A phenylalanine on a helix marks this site on a DUF2188 domain-containing protein from Bacillaceae. Two methionines lie about a turn away, and neighbouring strands add a mix of basic, aromatic and aliphatic side chains.

Target sequence: MKQYVFSFQTDQGKTVVWEEAILASGMMEAFSKAQRLLIKYKQEKGVPVRIRYKGVRYRHTDIA

Starting antibody Fv: VH: QVQLQQSGPRLVRPSQTLSLTCAISGDSITNSAYGWSWIRQSPSRGLEWLGRTFWHDGWENEYAVSVKSRITVNPDTSRNQFTLQLNSVTPEDTALYYCARVDFQYLDLRLDYWGQGTLVTVSS VL: QSALTQPASVSGSPGQSITISCTGTSSNIGDYGYVTWYQQHPDKAPKVLLYYVSDRASGVSSRFSGSKSGNTASLTISGLQAEDQADYHCSSVDGDFLIVFGGGTKLTVL

Predicted complex (target, then binder):
């Protein structure tokens, strides 16, 4: 499984930015999990929250 | 300034394979923020999303249910381009075909850059 | 067989407001689904007009607004102008994140 990285940002008031790395076997599963997190954060923060997909997290290799 | 330039034959006979190419300039086909899609447009069905390919530590593909048994979207990293292959075509596959970049940074999967379009006629 | 239903055509006079509807199901538009609107002028590819139901793409006039209620999204164009004459397409993603489109709406400015 790969780690799909998403950033979240409050879109009103004080800007706060954070990331979540989501384990999934494919991008569409990762997006489904990210959508559930976005809904949760919108409810918890009480302000609009923006999400951005940042890509897959890799371990560095010797050839990098 | 991303540009998508399409090429391929405009006439295909029934039962043959439709093949189109989309060349990418101003971005890399392996940019993991984006995916590379094919869409077609006809008077009777409007816009119809066909499928996409994208690089996320390996190539991934999704295809529309309606064409899944006949479609392949293939990346070519050395030429920075991707192709549509649609097998066993019928006159109902006659349409204006577009390639487009899907923006994975947003959950709505909007298509932000489009090729110029290629009208493909399937006729004997 | 578009997944999303739009009227085939809408018309209005300069200065009027018009609304284009886009109806889907709970699995694509619903409470949490996002809707993208594309504007397509003749012989041109579509371009993003609105996204996330109501957010305007860069450079899009505030005359364009969007909303959603239940399984129906709406695009409203106020202060109609001749250059608004175009085809308008809505899209969403289904539960498997496959893109679906409406049938398209031809707007005629009289």
């Amino acid at each position: 499984m790969k780690q799909y990285v998403f950033s979240f940002q409050t879109d009103q008031g004080k800007t706060v930015v954070w990331e979540e790395a989501i384990l999934a076997s494919g991008m569409m599963e990762a997006f489904s999990k990210a959508q559930r997190l976005l809904i949760k954060y919108k409810q918890e923060k009480g302000v609009p929250v923006r999400i951005r997909y940042k890509g897959v997290r890799y371990r560095h290799t010797d050839i990098a | 300034q991303v540009q998508l330039q399409q090429s391929g034959p405009r006439l295909v006979r029934p039962s043959q394979t439709l093949s189109l190419t989309c060349a990418i300039s101003g971005d890399s086909i392996t940019n993991s923020a984006y995916g590379w899609s094919w869409i077609r447009q006809s008077p009777s069905r409007g816009l119809e999303w066909l499928g996409r390919t994208f690089w996320h530590d390996g190539w991934e593909n999704e295809y529309a249910v309606s064409v899944k048994s006949r479609i392949t979207v293939n990346p070519d990293t050395s030429r920075n381009q991707f192709t549509l292959q649609l097998n066993s075509v019928t006159p109902e596959d006659t349409a204006l075909y577009y390639c487009a970049r899907v923006d994975f940074q947003y959950l709505d999967l909007r298509l932000d850059y489009w090729g110029q379009g290629t009208l493909v006629t399937v006729s004997s | 067989q578009s997944a999303l239903t739009q009227p085939a055509s809408v018309s209005g006079s300069p200065g009027q407001s018009i609304t284009i509807s886009c109806t889907g199901t709970s699995s694509n538009i619903g409470d949490y689904g996002y809707v993208t609107w594309y504007q397509q002028h003749p012989d041109k590819a579509p371009k993003v007009l609105l996204y996330y139901v109501s957010d305007r793409a860069s450079g899009v006039s505030s005359r364009f607004s969007g909303s959603k209620s239940g399984n129906t999204a709406s695009l409203t164009i106020s202060g109609l102008q001749a250059e608004d004459q175009a085809d308008y397409h809505c899209s969403s993603v289904d539960g498997d994140f496959l893109i679906v489109f409406g049938g398209g709406t031809k707007l005629t400015v009289l």

Binder residues are labelled VH or VL and numbered sequentially along each chain, without an antibody numbering scheme. All structures and outcomes were computed, and none was measured. Each trial was made on the working design, the best variant up to that point, and compared with it.

## Trial 1: VL F97L

VL F97L was predicted to be detrimental to binding. In CDR-L3, F97 had rested against M28, F31 and S32 of the target helix. The leucine variant could not be placed reliably, so a need for a broad aromatic surface here was only an inference. F97 stayed.

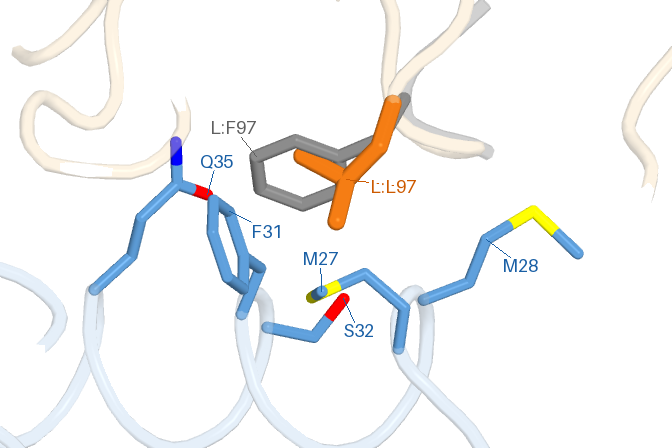
VL F97L is shown near target M28, F31 and S32, with the old side chain gray, the new one orange and target residues blue. Throughout, dashed lines are the polar contacts of just the one model drawn; the text goes by what most predictions agree on, which may be fewer bonds.

## Trial 2: VL Y34F + VL F97V

VL Y34F + VL F97V was expected to lower affinity and was dropped. It removed the hydroxyl from a CDR-L1 tyrosine that grazed target L38 and K42, and shrank the CDR-L3 side chain on the helix. No dependable pose emerged. Losing the F97 ring was a plausible cause, given trial 1, but the substitutions were not separated.

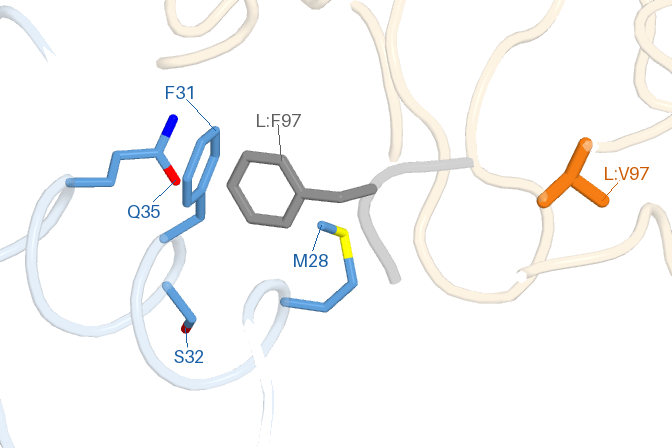
VL F97V is laid onto the earlier design's pose, beside target M28, F31, S32 and Q35.

## Trial 3: VH R52G + VH D57S

With VH R52G + VH D57S, modelled affinity declined from that of the working design, which was kept. In CDR-H2, R52 had only brushed target M28, while D57 lay against target K2 and shared a backbone hydrogen bond with it. The variant's pose was too uncertain to show which change mattered.

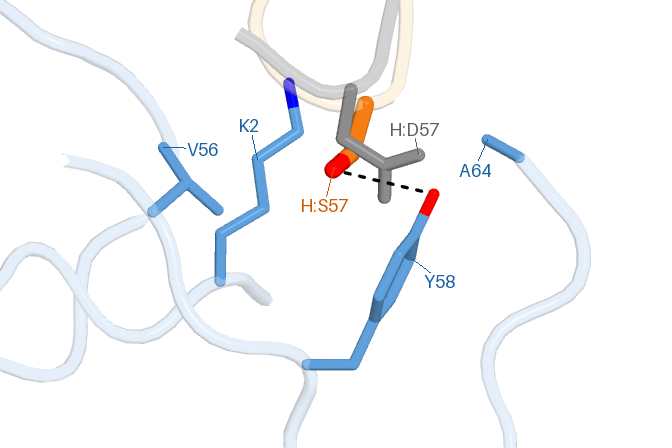
VH D57S is shown with target K2, V56, Y58 and A64.

## Trial 4: VH R52K + VL Y32N

VH R52K + VL Y32N was computed to be about neutral for binding. Lysine preserved the positive charge and the marginal contact with target M28. In CDR-L1, asparagine still met target I39, as tyrosine had, and added a backbone hydrogen bond to target Q35. Neither substitution was carried forward.

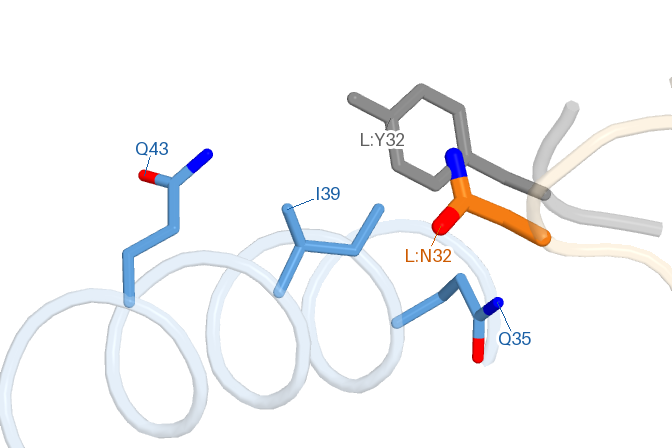
VL Y32N is shown with target Q35, I39 and Q43.

## Trial 5: VH L109F + VL G33S

VH L109F + VL G33S was expected to raise affinity, and both substitutions entered the working design. In CDR-H3, L109 had scarcely reached target F31, whereas phenylalanine settled against target M27 and F31. VL position 33 made no lasting target contact as either residue. Fuller hydrophobic packing was the likelier explanation, although neither substitution was tried alone.

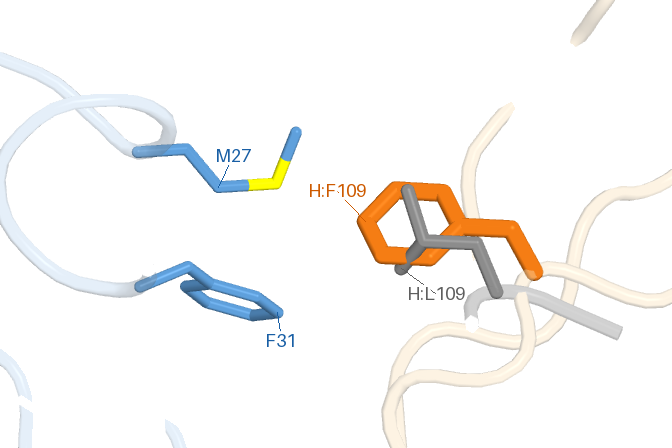
VH L109F is shown with target M27 and F31.

## Trial 6: VH F109H

Predicted affinity fell with VH F109H. Phenylalanine had covered target M27 and F31, while the histidine variant gave no trustworthy pose. A smaller, more polar ring presumably suited this nonpolar patch less well, and F109 was retained.

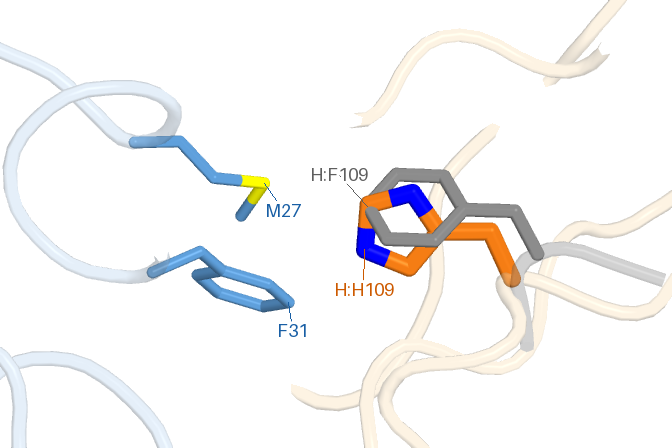
VH F109H is shown beside target M27 and F31.

## Trial 7: VH Q105E + VH L107W

For binding, VH Q105E + VH L107W was predicted to be roughly neutral. In CDR-H3, glutamate replaced glutamine's hydrogen bond to target R52 with salt bridges to target R52 and K54, keeping the backbone pairing with target Y53. Tryptophan extended leucine's contacts with target F31 and I51 to F6, A34 and Q35. The richer contacts did not explain the flat result, and the pair was set aside.

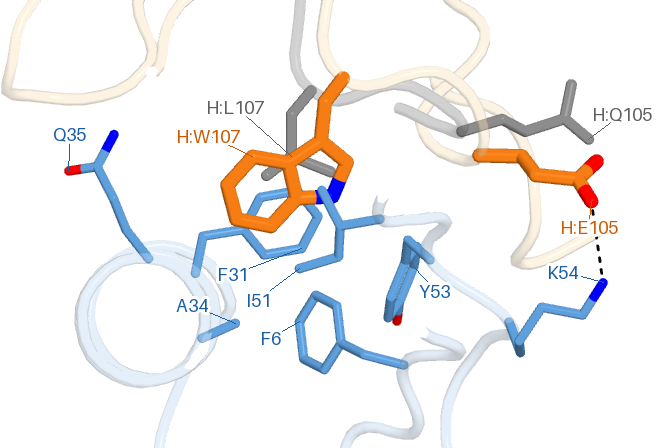
VH Q105E + VH L107W is shown with target F6, F31, I51, Y53 and K54.

## Trial 8: VH L107T

VH L107T was expected to weaken binding and was not kept. Threonine still touched target F31 and I51, but it probably filled that hydrophobic space less well, being shorter and polar. Elsewhere, VH E60 lost its salt bridge to target K2, while VH D57 gained packing against that lysine and VL Y52 a hydrogen bond to the target I51 backbone. The cause may therefore not have been purely local.

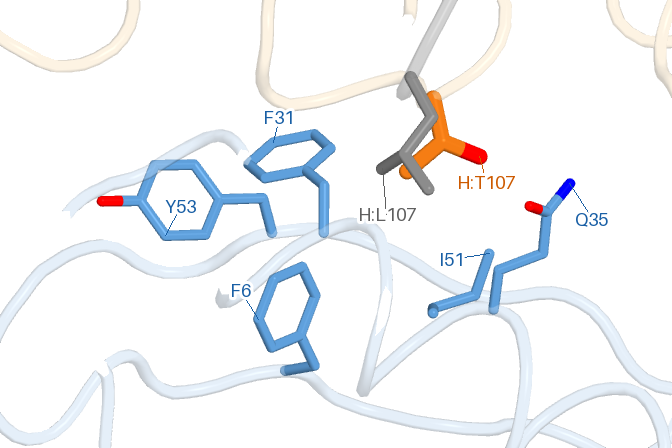
VH L107T is shown with target F6, F31 and I51.

## Trial 9: VH E60L + VL G95D

VH E60L + VL G95D brought a steep decline in modelled affinity and was rejected. In CDR-H2, E60 had formed a salt bridge with target K2 and hydrogen bonds to target Y4 and the M27 backbone, none of which a leucine side chain can make. In CDR-L3, G95 had only skimmed target S32. With no reliable pose, either the lost polar bonds or the added bulk and charge at VL position 95 could have been responsible.

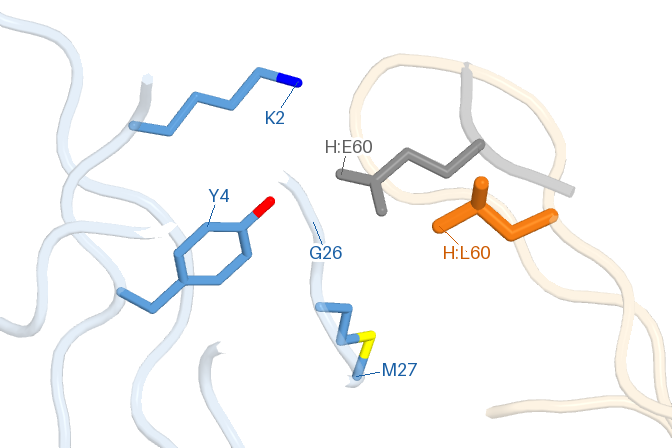
VH E60L is shown with target K2, Y4, G26 and M27.

## Trial 10: VH H56D

VH H56D was predicted to be strongly beneficial and joined the working design. The CDR-H2 histidine had lain against target M27, Y53 and V56, hydrogen bonding to Y53. Aspartate kept the backbone hydrogen bond to target K2 and the M27 contact, and added a salt bridge to K2 and hydrogen bonds to target Y4 and the M27 backbone. A compact carboxylate appeared well matched to this cluster of hydrogen bond donors.

Its neighbours adjusted too. VH D57 gained a salt bridge to target K2 as VH E60 lost its own, and VH F54 and F104 came against target M28.

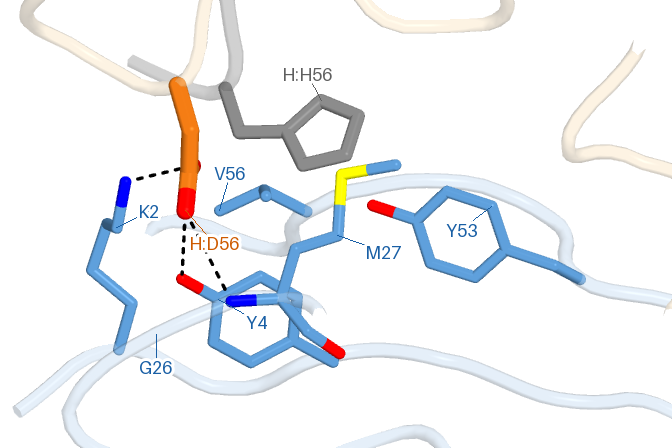
VH H56D is shown with target K2, Y4, M27, Y53 and V56.

## Trial 11: VH D56T + VH L107I

VH D56T + VH L107I was expected to lower affinity and was discarded. Threonine hydrogen bonded to target K2, but both VH positions 56 and 57 lost their salt bridges, and the bonds to target Y4 and the M27 backbone passed to VH E60. VH F54 and F104 withdrew from target M28. Isoleucine kept leucine's contact with target I51 and traded F6 for F31. The missing charge was a likely contributor, though it was not isolated.

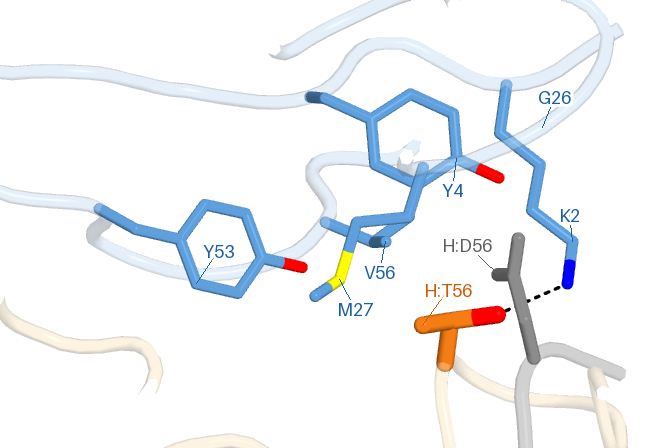
VH D56T is shown with target K2, Y4, M27 and V56.

## Trial 12: VH Q105I + VL F97W

With VH Q105I + VL F97W, computed affinity improved on the working design, and both were carried forward. Isoleucine simply maintained the backbone pairing with target Y53. Tryptophan retained the contacts with target M28, F31 and S32, reached Q35 and hydrogen bonded to S32. VH L107 also regained target F31. The contacts pointed to the larger indole ring, but the gain belonged to the pair.

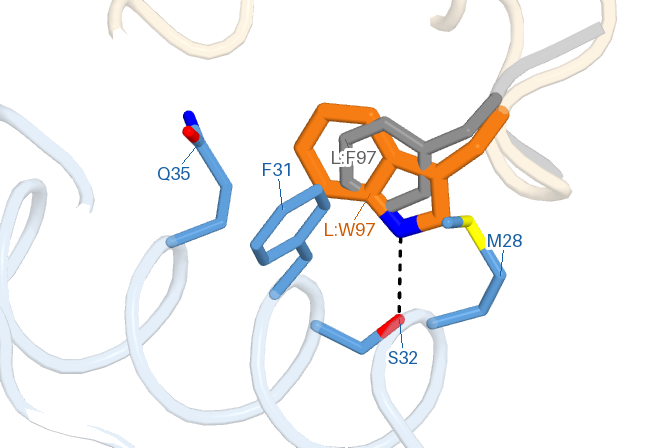
VL F97W is shown with target M28, F31, S32 and Q35.

## Trial 13: VL D55Q + VL W97N

VL D55Q + VL W97N was modelled as detrimental to binding and was not adopted. In CDR-L2, glutamine gave up the salt bridge to target R50. Asparagine hydrogen bonded to target S32 and the M28 backbone but no longer covered F31 or Q35. VL S33 gained a hydrogen bond to target K42, and VH D56 lost its backbone bond to target K2. The new polar contacts apparently did not offset the combined losses.

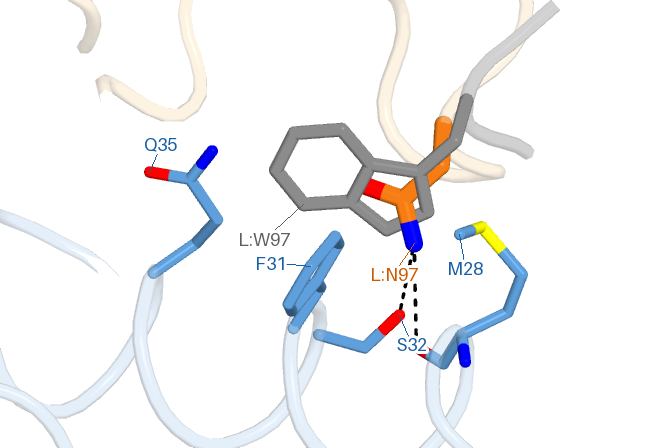
VL W97N is shown with target M28, F31, S32 and Q35.

## Trial 14: VH I105L + VL W97F

VH I105L + VL W97F was expected to reduce affinity, so the working design stood. Leucine kept the backbone pairing with target Y53 and added packing there. Phenylalanine lost the hydrogen bond to target S32 and the contact with Q35. VL Y34 also released target Q35, while VL Y32 engaged target Q35 and I39. This fitted a preference for tryptophan, though VH position 105 had again changed alongside it.

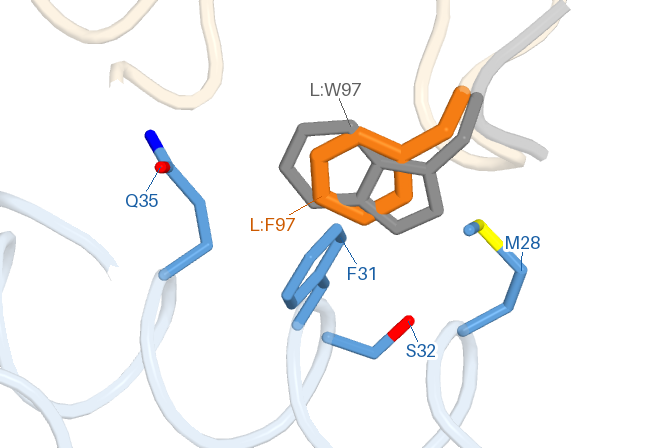
VL W97F is shown beside target M28, F31, S32 and Q35.

## Trial 15: VH D56Y

Predicted affinity dropped sharply with VH D56Y. Aspartate's salt bridge and hydrogen bonds gave way to glancing contacts around target K2, Y4 and M27, and VH F104 lost target M28. The bulky, uncharged ring seemed unable to stand in for the carboxylate, and D56 stayed.

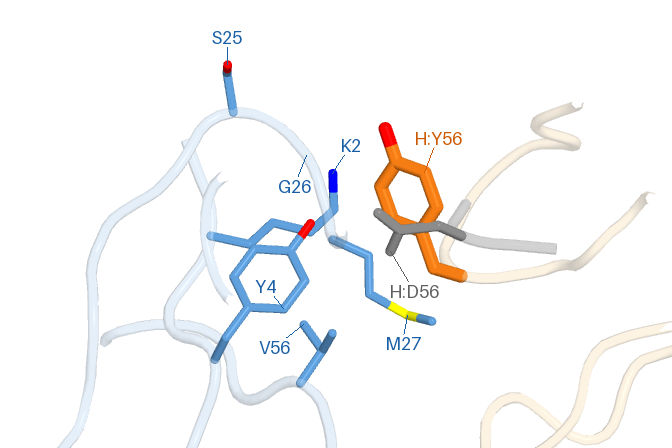
VH D56Y is shown with target K2, Y4, S25, G26, M27 and V56.

## Trial 16: VL Y34L

VL Y34L was predicted to be about neutral for binding and was not carried forward. Tyrosine had packed against target Q35 and hydrogen bonded to it, whereas leucine made no persistent target contact. Either those interactions were worth little, or a contact gained between VL Y32 and target I39 compensated.

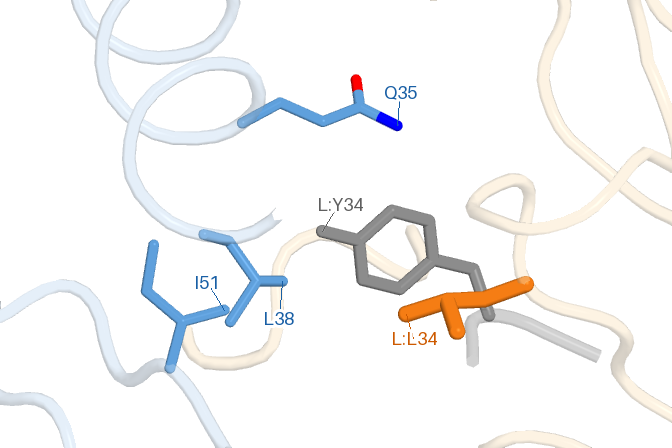
VL Y34L is shown with target Q35, L38 and I51.

## The best design and what the target favored

The design from trial 12 ranked highest, with predicted binding far better than the start and a confidently modelled interface. It carried VH H56D + VH Q105I + VH L109F + VL G33S + VL F97W.

Final Fv: VH: QVQLQQSGPRLVRPSQTLSLTCAISGDSITNSAYGWSWIRQSPSRGLEWLGRTFWDDGWENEYAVSVKSRITVNPDTSRNQFTLQLNSVTPEDTALYYCARVDFIYLDFRLDYWGQGTLVTVSS VL: QSALTQPASVSGSPGQSITISCTGTSSNIGDYSYVTWYQQHPDKAPKVLLYYVSDRASGVSSRFSGSKSGNTASLTISGLQAEDQADYHCSSVDGDWLIVFGGGTKLTVL

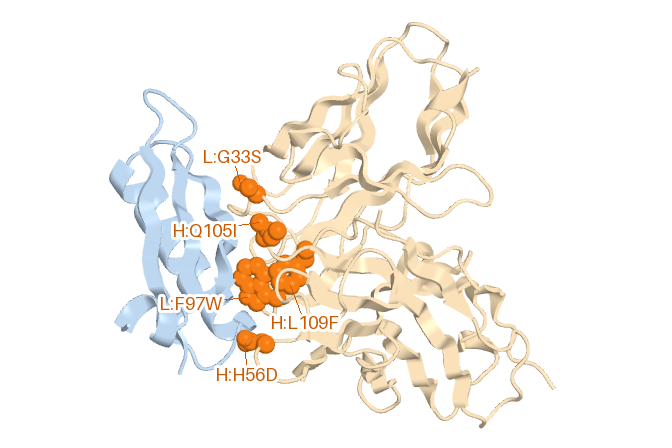
The final complex is shown with the target pale blue, the binder pale orange and the side chains that differ from the start as orange spheres.

The predictions most clearly favored aspartate at VH position 56, facing target K2, Y4 and the M27 backbone, with VH D57 sharing the lysine. Histidine and tyrosine both ranked far below it. Over target M27, M28 and F31 they favored large hydrophobic side chains: phenylalanine at VH 109 and an aromatic at VL 97, probably best as tryptophan. VH F54 and F104 completed that surface but were never varied. VH L107 bridged target F6, F31 and I51, and tryptophan was tolerated there in one pair.

Along the target strand, VH position 105 paired with target Y53 through its backbone whichever side chain was tried. Beside it, VH Y106 met target R52, and VL Y52 and D55 met target R50. VL positions 32 and 34 appeared more forgiving.

The predictions argued against smaller or more polar residues at VL 97, VH 107 and VH 109. On the weaker evidence of paired substitutions, they also argued against removing the acids at VH 57, VH 60 and VL 55. Extra contacts alone did not ensure a better ranking, and the favored arrangement put carboxylates at the target's basic residues and broad rings on its helix.